Fitting an antibody to a charged helical surface of a biotin--protein ligase

A surface crowded with acidic and basic side chains is a demanding place for an antibody to settle. Charged groups give up water reluctantly, so a binder must offer them partners while finding nonpolar patches to rest against. This is the problem posed by a largely helical site on biotin--protein ligase from a Micrarchaeota archaeon, whose sequence here may be just one domain of the protein.

Target sequence: MRAEEKVKGGKLVCIELLAEGSTVASVKITGDFFLHPEDAIDSLERSLMGVDLASGESEIAARLKKALGDSQLIGASPDDLARLFRKAVIG

Starting antibody Fv, VH and VL: VH: EVQLQQSGPELVKPGASVKISCKASGYTFTKRYMNWVKQSPEKSLEWIGEMYPGLDVVTYNQNFKAKATLTVDQSSSTAYMQLKSLTSEDSAVYYCARLLISSSLPGVYSLDVWGTGTTVTVSS VL: DIQMTQSPASLSASVGATVTITCRTSENIDGRLAWYQQRQGKSPQLLVYAASNLADGVPSRFSGSGSGTQYSLKINSLQSEDVARYYCQHRDFSQATFGGGTQLEIK

Modelled complex:
């Protein structure tokens, strides 16, 4: 499952998901956005592990916001990533 | 039936604080963002912030970050907003409102259920 | 921040008329716009979400349209119960922005 878009005012962003049954088994978030510290990407990806594929966009956004914490994300947003998650699942 | 019942009107003095409650019923409180909105006497609407009760995640409008504190009590399905250091400019009607979730339209964010409103009047 | 310009600020029309309220945005918002109705003394109610989708229970005489930077709410066959204040709204990443509102009256 994969979705990508050029987010408004930002960069090309992609999410790739693999499922095991009805839950997320792996997540890869890539794109031209700025993220600091760089290893915050691991926290963002881990926050979606084991999540039900039917999870609402609001829950996905909240998980990403919590995982982002005080890290700097520029050129994309947690809401953008949550939208891409839903797009990847819907296909 | 989904309802957001807010606490009654408040008459307070300048410099005081007030805590407004919003009790949710008819849906899973922890699975939906709760939003807060200010309506001025001139009828303008301003977004204050939002809270995801299930994960205790809060996002504030920068203009309200020093004014408002959003909390929840999951056991009573109640959202709270505390307003501090009140001035006459804080006199308004305050609404809680639930965020719509669309299963078929990614990126849809609108306020589908609004609370009953709480009038705050700051006397001089 | 996205600026929302709602027009007109006030509107007066006869029962049975068709009226249109416009919301212009400072940049493309990709149809991520809602319309709310607030009757006097009541809480706002959602009318339209995602520019053109009617909320549950909203009469079909209401319709939303638009794309990019220009959006409209249209009321066909205006009823006396449609006397209210109407707001458009867009949510950005860290903010929700409302239009200034339109007061609709029956003449």
């Amino acid at each position: 499952m994969r979705a990508e878009e050029k987010v408004k005012g930002g960069k090309l962003v992609c999410i790739e998901l693999l499922a095991e049954g009805s839950t997320v088994a792996s997540v890869k978030i890539t794109g031209d956005f700025f993220l600091h510290p760089e290893d915050a990407i691991d926290s963002l990806e881990r926050s979606l592990m084991g999540v039900d594929l039917a999870s609402g966009e609001s829950e996905i956004a909240a998980r990403l916001k919590k995982a982002l914490g005080d890290s700097q994300l520029i050129g994309a947003s947690p809401d953008d990533l949550a939208r891409l998650f839903r797009k990847a699942v819907i296909g | 039936e989904v309802q957001l019942q807010q606490s009654g009107p408040e008459l307070v003095k300048p410099g005081a604080s007030v805590k407004i409650s919003c009790k949710a019923s008819g849906y899973t409180f922890t699975k939906r963002y709760m939003n807060w909105v200010k309506q001025s006497p001139e009828k303008s609407l301003e977004w204050i912030g939002e809270m995801y009760p299930g994960l205790d995640v809060v996002t504030y409008n920068q203009n309200f970050k020093a004014k408002a504190t959003l909390t929840v009590d999951q056991s009573s399905s109640t959202a709270y907003m505390q307003l501090k250091s009140l001035t006459s400019e804080d006199s308004a009607v305050y609404y809680c409102a639930r965020l719509l979730i669309s299963s078929s339209l990614p990126g849809v964010y609108s306020l589908d259920v609004w609370g009953t409103g709480t009038t705050v009047t700051v006397s001089s | 921040d996205i600026q929302m310009t709602q027009s007109p600020a006030s509107l007066s029309a006869s029962v049975g008329a068709t009226v249109t309220i416009t919301c212009r945005t400072s940049e493309n918002i990709d149809g991520r716009l809602a319309w709310y109705q607030q009757r006097q003394g009541k809480s706002p109610q959602l009318l339209v979400y995602a520019a053109s989708n009617l909320a549950d229970g909203v009469p079909s005489r209401f319709s939303g349209s638009g794309s990019g930077t220009q959006y409209s709410l249209k009321i066909n066959s205006l009823q006396s119960e449609d006397v209210a204040r109407y707001y458009c709204q867009h949510r950005d990443f860290s903010q929700a922005t409302f239009g200034g509102g339109t007061q609709l009256e029956i003449k």

Residues are numbered sequentially along each chain, without an antibody numbering scheme. All structures and effects on binding described here are computed, and none was measured in a laboratory.

At the start, CDR-H1 and CDR-H2 of VH lie along the target helix running from Ser58 to Lys66. CDR-H3 reaches target Glu57 and the helical stretch from Asp79 to Ile90, while VL Arg32 and VL Arg91 sit near the like charges of target Arg83 and Lys65, respectively. Each trial makes one swap in the template, meaning the best design so far, and is judged against it.

Trial 1. VH p.Ser110Ala ranks higher than the starting design. This CDR-H3 position has no steady contact with the target as either serine or alanine, and elsewhere VL Phe93 loses its packing on target Pro78. The contacts do not explain the gain, although removing a hydroxyl could alter how the loop settles. Ala110 enters the template.

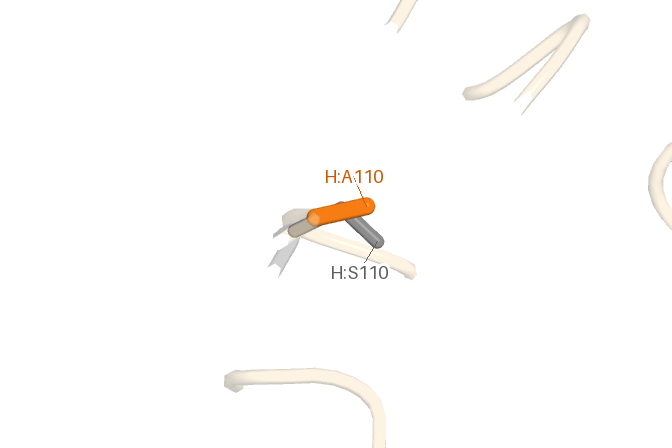
VH p.Ser110Ala, with no target residue close enough to draw; in the close-ups, the old side chain is gray, the new one orange and target residues blue. Here and below, any dashes link polar atoms that lie close in one sampled model; some don't hold up in repeat predictions, and the text doesn't count them.

Trial 2. VH p.Val57Ile is predicted to be very harmful. In CDR-H2, the valine rests on target Ala62, Lys65 and Lys66, but with isoleucine the complex cannot be placed reliably. Isoleucine is only one carbon larger, which suggests that there is little spare room against this helix. Valine stays.

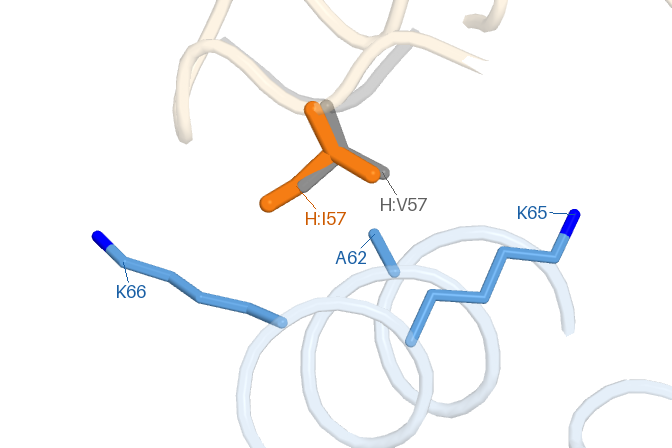
VH p.Val57Ile beside target Ala62, Lys65 and Lys66.

Trial 3. With VH p.Ser103Val, the design ranks lower. Both side chains merely graze target Ile90 from CDR-H3. Valine thus adds a branched, nonpolar group without finding more packing, and it may suit the loop less well than serine does. The swap is dropped.

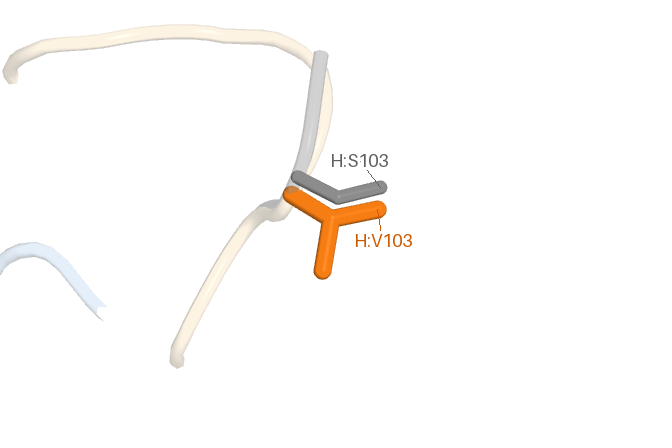
VH p.Ser103Val, with no target residue near enough to show.

Trial 4. VH p.Thr59Asp ranks far lower. The CDR-H2 threonine makes only glancing contact with target Lys65, and the aspartate variant yields no trustworthy pose. An acid near a lysine looks attractive, but Lys65 already pairs with VH Glu50 in the starting design, so another negative charge may crowd that arrangement. Threonine is retained.

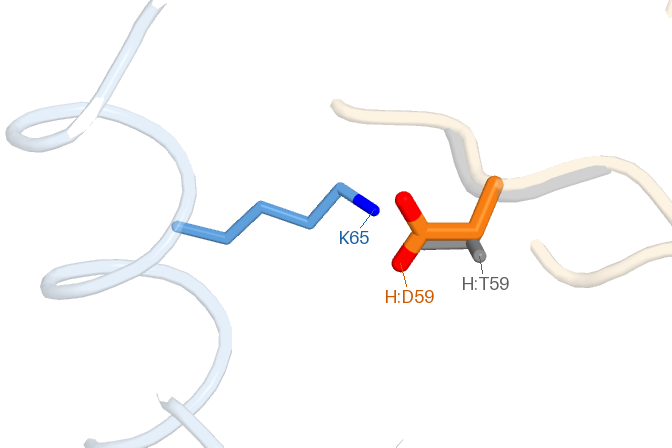
VH p.Thr59Asp near target Lys65, with the variant laid onto the earlier design's pose.

Trial 5. The prediction for VH p.Val58Tyr is a harmful one. Neither residue holds a steady contact with the target, so the interface offers no direct explanation. A large ring here might disturb CDR-H2 beside VH Val57, which does touch the helix. The template is unchanged.

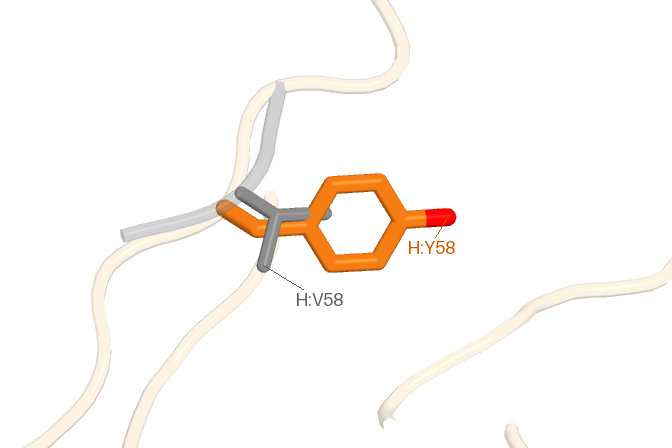
VH p.Val58Tyr, with no target residue within drawing range.

Trial 6. VH p.Tyr33Phe is predicted to be helpful. The CDR-H1 ring packs on target Ser58 and Ala62 with or without its hydroxyl, and the differences appear elsewhere. VL Arg91 gains a salt bridge to target Asp79, VH Tyr109 hydrogen-bonds to the backbone of that aspartate, and VL Asp92 meets target Lys8. Meanwhile, VH Leu55 loses its backbone hydrogen bond to target Lys66, and VH Val57 leaves target Ala62. Removing the hydroxyl may let the antibody reseat with better charge pairing. Phe33 is carried forward.

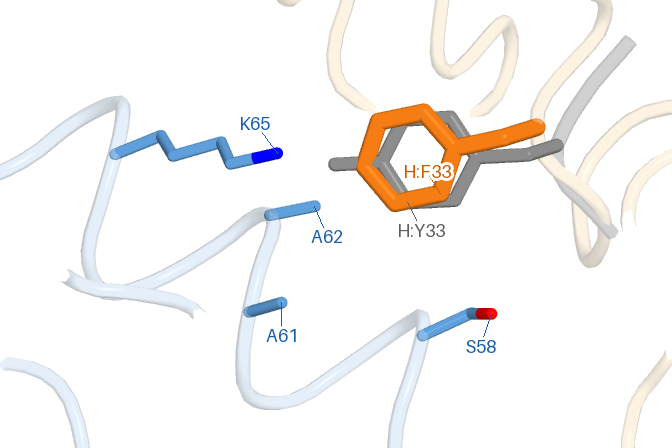
VH p.Tyr33Phe with target Ser58, Ala61, Ala62 and Lys65.

Trial 7. VH p.Tyr52Phe ranks lower than the template. Both rings lie on target Ser58, Glu59 and Ala62 from CDR-H2, but VL Asp92 loses its contact with target Lys8. Tyrosine's hydroxyl may suit the polar surroundings of Glu59, although no hydrogen bond is seen to support that idea. The same chemical change can fare differently at two neighbouring rings, and Tyr52 stays.

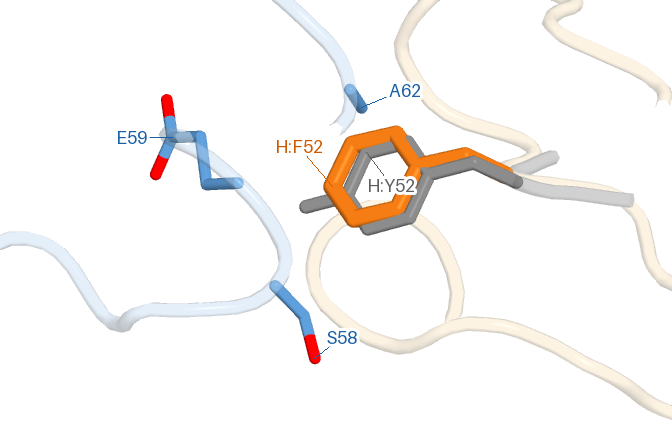
VH p.Tyr52Phe against target Ser58, Glu59 and Ala62.

Trial 8. For VH p.Ser103Ile, the predicted harm is large. Despite its longer reach, isoleucine only brushes target Ile90, as serine does, and VL Asp92 again parts from target Lys8. As with valine, a branched hydrophobic side chain seems to burden CDR-H3 without earning useful packing. Serine remains.

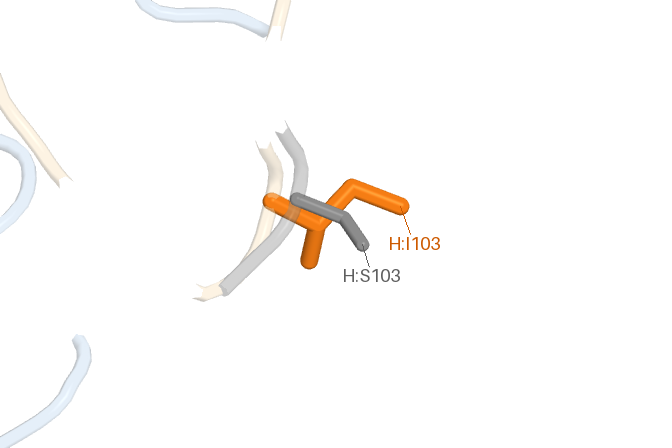
VH p.Ser103Ile, with no target residue close enough to appear.

Trial 9. VL p.Phe93Glu lifts the design higher in the ranking. In CDR-L3, phenylalanine rests on target Ser77, whereas glutamate forms a salt bridge with target Lys8. The adjacent VL Ser94 gains a hydrogen bond to target Asp79, while VH Tyr109 gives up its hydrogen bonds to target Glu57 and the Asp79 backbone. A complementary charge appears to be worth more here than a ring lying on a small polar residue, even with those losses. Glu93 joins the template.

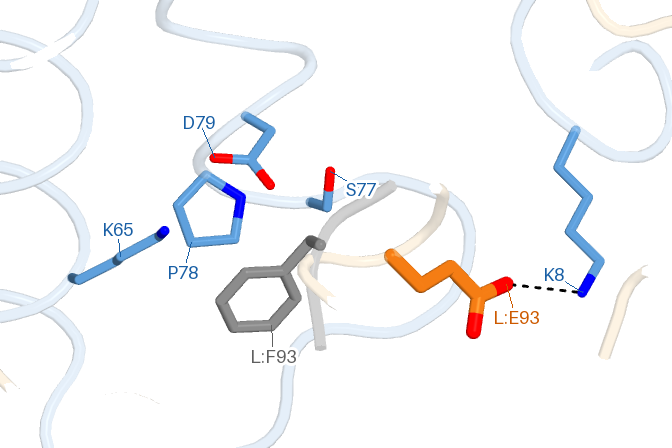
VL p.Phe93Glu among target Lys8, Lys65, Ser77, Pro78 and Asp79.

Trial 10. VH p.Ser103Ile, now made in the template carrying VL Glu93, ranks lower. The serine's faint touch on target Ile90 gives way to no steady contact at all. The penalty is smaller than before, but its direction holds, which points to a preference of the loop itself. The swap is discarded.

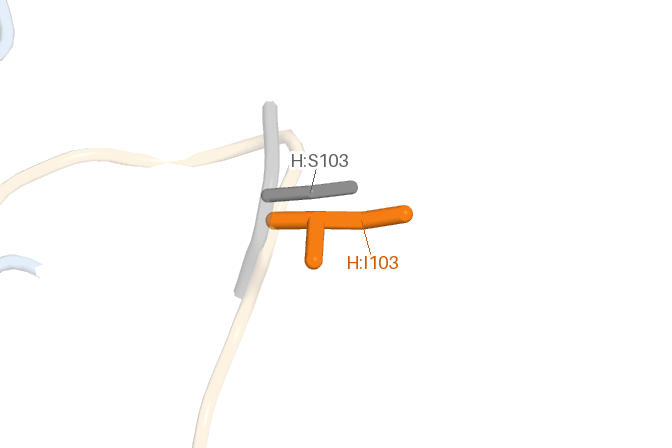
VH p.Ser103Ile in the updated template, with no target residue near enough to draw.

Trial 11. VL p.Arg91Gly is predicted to do great harm. This CDR-L3 arginine sits near the like charge of target Lys65 but also forms a salt bridge with target Asp79. Glycine keeps no steady contact, and VL Glu93 ends up near another acid, target Asp80. Relieving a repulsion seems poor payment for losing the bridge, and glycine may also loosen the loop. Arginine is kept.

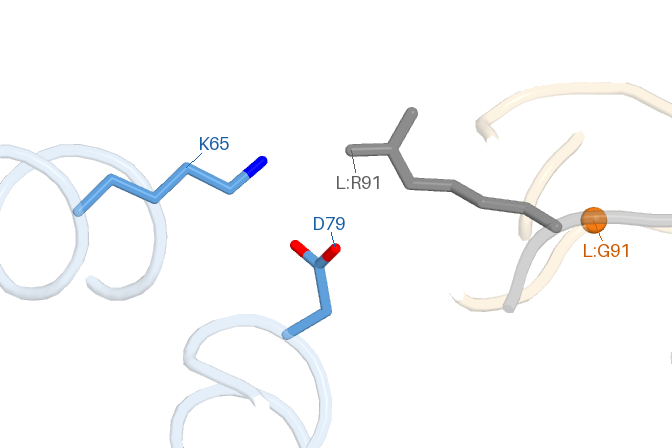
VL p.Arg91Gly with target Lys65 and Asp79.

Trial 12. The design with VH p.Leu55Trp ranks far lower. Leucine in CDR-H2 fits against target Ala62 and Arg63, while tryptophan leaves the complex without a dependable pose. The rigid indole is probably too bulky for this spot on the helix. Leucine stays in place.

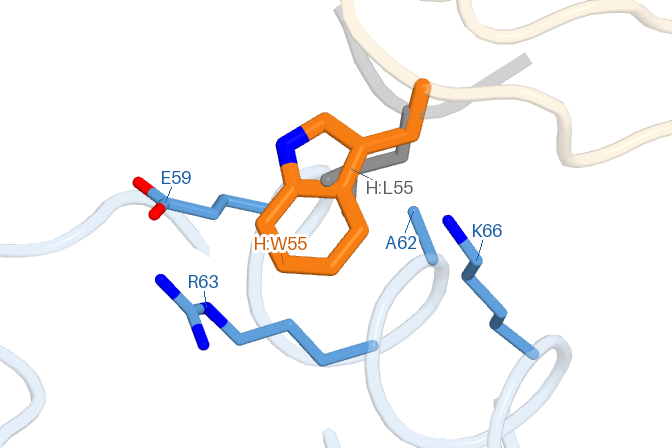
VH p.Leu55Trp, laid onto the earlier design's pose, with target Glu59, Ala62, Arg63 and Lys66.

Trial 13. VH p.Pro106Tyr is predicted to be strongly harmful. Proline in CDR-H3 nestles against target Arg86, Lys87 and Ile90. Tyrosine keeps Lys87 and reaches Arg83 but lets go of Arg86 and Ile90, and VL Glu93 again approaches target Asp80. Proline likely supplies both a compact nonpolar surface and a backbone constraint that tyrosine cannot reproduce. The template keeps it.

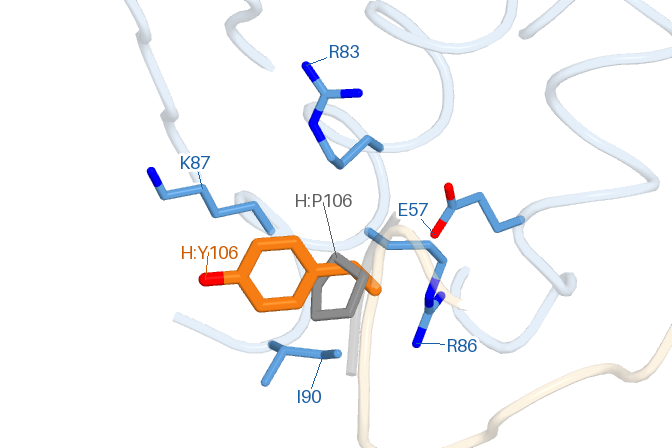
VH p.Pro106Tyr with target Glu57, Arg83, Arg86, Lys87 and Ile90.

Trial 14. VH p.Ile101Asp ranks higher. The CDR-H3 isoleucine has no steady target contact. Aspartate packs on target Gly56 and Ser58, and it hydrogen-bonds to the backbone of Glu57 and Ser58 as well as to the Ser58 side chain. These residues lie where a loop enters a helix, and the exposed backbone NH groups of a first helical turn are natural partners for a carboxylate. Such helix capping plausibly explains the gain. Asp101 becomes part of the template.

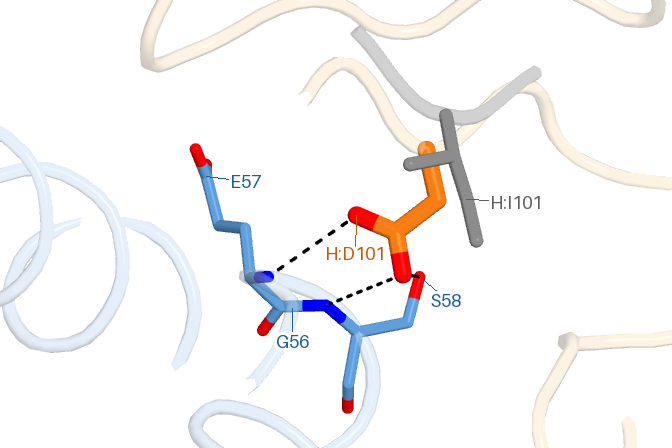
VH p.Ile101Asp beside target Gly56, Glu57 and Ser58.

Trial 15. VH p.Phe33Arg comes out as harmful in the prediction. Phenylalanine covers target Ser58 and Ala62. Arginine keeps Ser58, adds a hydrogen bond to it and forms a salt bridge with target Asp79, but it leaves Ala62, which VH Val57 now touches again. Elsewhere, VL Glu93 loses target Lys8 and VL Ser94 loses target Asp79, while VH Glu50 and VL Glu93 come near the like charges of target Asp79 and Asp80, respectively. The new bridge apparently costs more than it brings, so Phe33 stays.

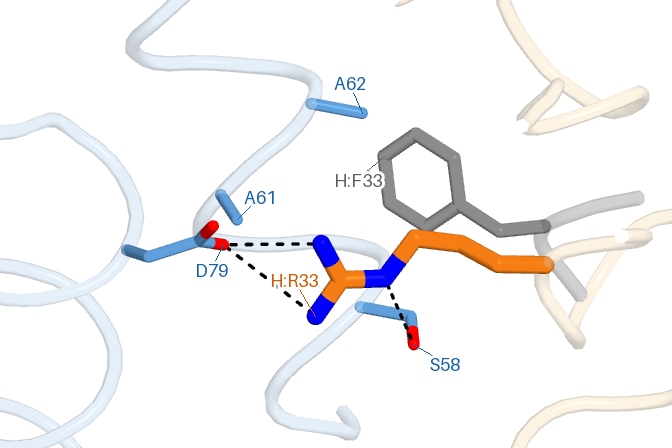
VH p.Phe33Arg with target Ser58, Ala61, Ala62 and Asp79.

Trial 16. With VH p.Tyr52Trp, the design ranks lower. The indole covers target Ser58, Glu59 and Ala62 just as tyrosine does, but VH Asp101 loses its hydrogen bond to the Ser58 side chain. The larger ring may disturb the fit at the start of the helix. Since phenylalanine also falls short, tyrosine's size and hydroxyl together seem to suit the position, and it is retained.

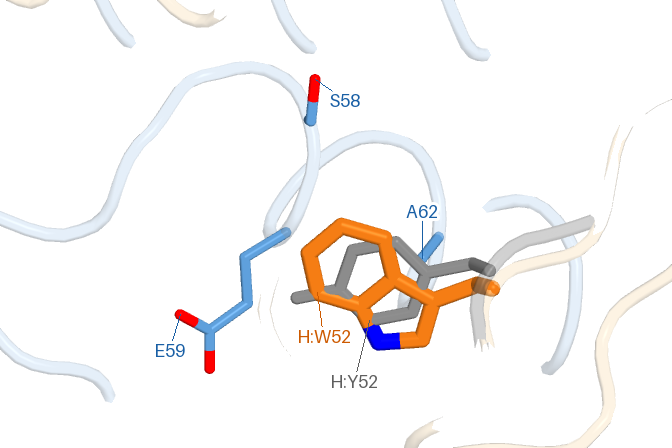
VH p.Tyr52Trp against target Ser58, Glu59 and Ala62.

The best design overall is the template from trial 14, combining VH p.Tyr33Phe, p.Ile101Asp and p.Ser110Ala with VL p.Phe93Glu. It ranks far higher than the starting design, and its interface is predicted with confidence.

Final Fv: VH: EVQLQQSGPELVKPGASVKISCKASGYTFTKRFMNWVKQSPEKSLEWIGEMYPGLDVVTYNQNFKAKATLTVDQSSSTAYMQLKSLTSEDSAVYYCARLLDSSSLPGVYALDVWGTGTTVTVSS VL: DIQMTQSPASLSASVGATVTITCRTSENIDGRLAWYQQRQGKSPQLLVYAASNLADGVPSRFSGSGSGTQYSLKINSLQSEDVARYYCQHRDESQATFGGGTQLEIK

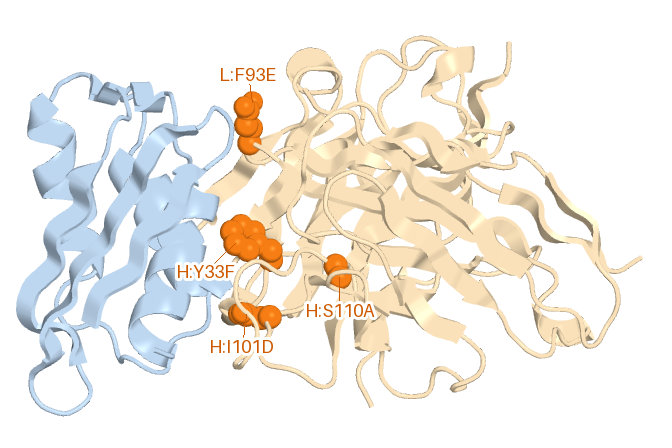
The final complex, with the target in pale blue, the antibody in pale orange and the side chains that differ from the start as orange spheres.

Along the target helix from Ser58 to Lys66, the predictions favor closely sized side chains: a plain aromatic ring at VH 33, tyrosine at VH 52, leucine at VH 55 and valine at VH 57. In CDR-H3, they favor aspartate at VH 101 to meet the start of that helix and proline at VH 106 against target Arg86, Lys87 and Ile90. VH Gly107 adds a backbone hydrogen bond to target Glu57. Serine at VH 103 and alanine at VH 110 are also preferred, for reasons the contacts leave unclear.

Around this packing, the predictions favor matched charges. In the final model, VL Glu27, Asp92 and Glu93 pair with target Lys8, VL Arg91 and Ser94 hold target Asp79, and VH Lys31 pairs with target Glu59. VL Arg32 remains near target Arg83, a possible repulsion that goes untested. The predictions argue against extra bulk in CDR-H2, branched hydrophobic residues at VH 103, aspartate at VH 59, and stripping away VL Arg91 or VH Pro106. They favor a new salt bridge only where it is worth the contacts it displaces.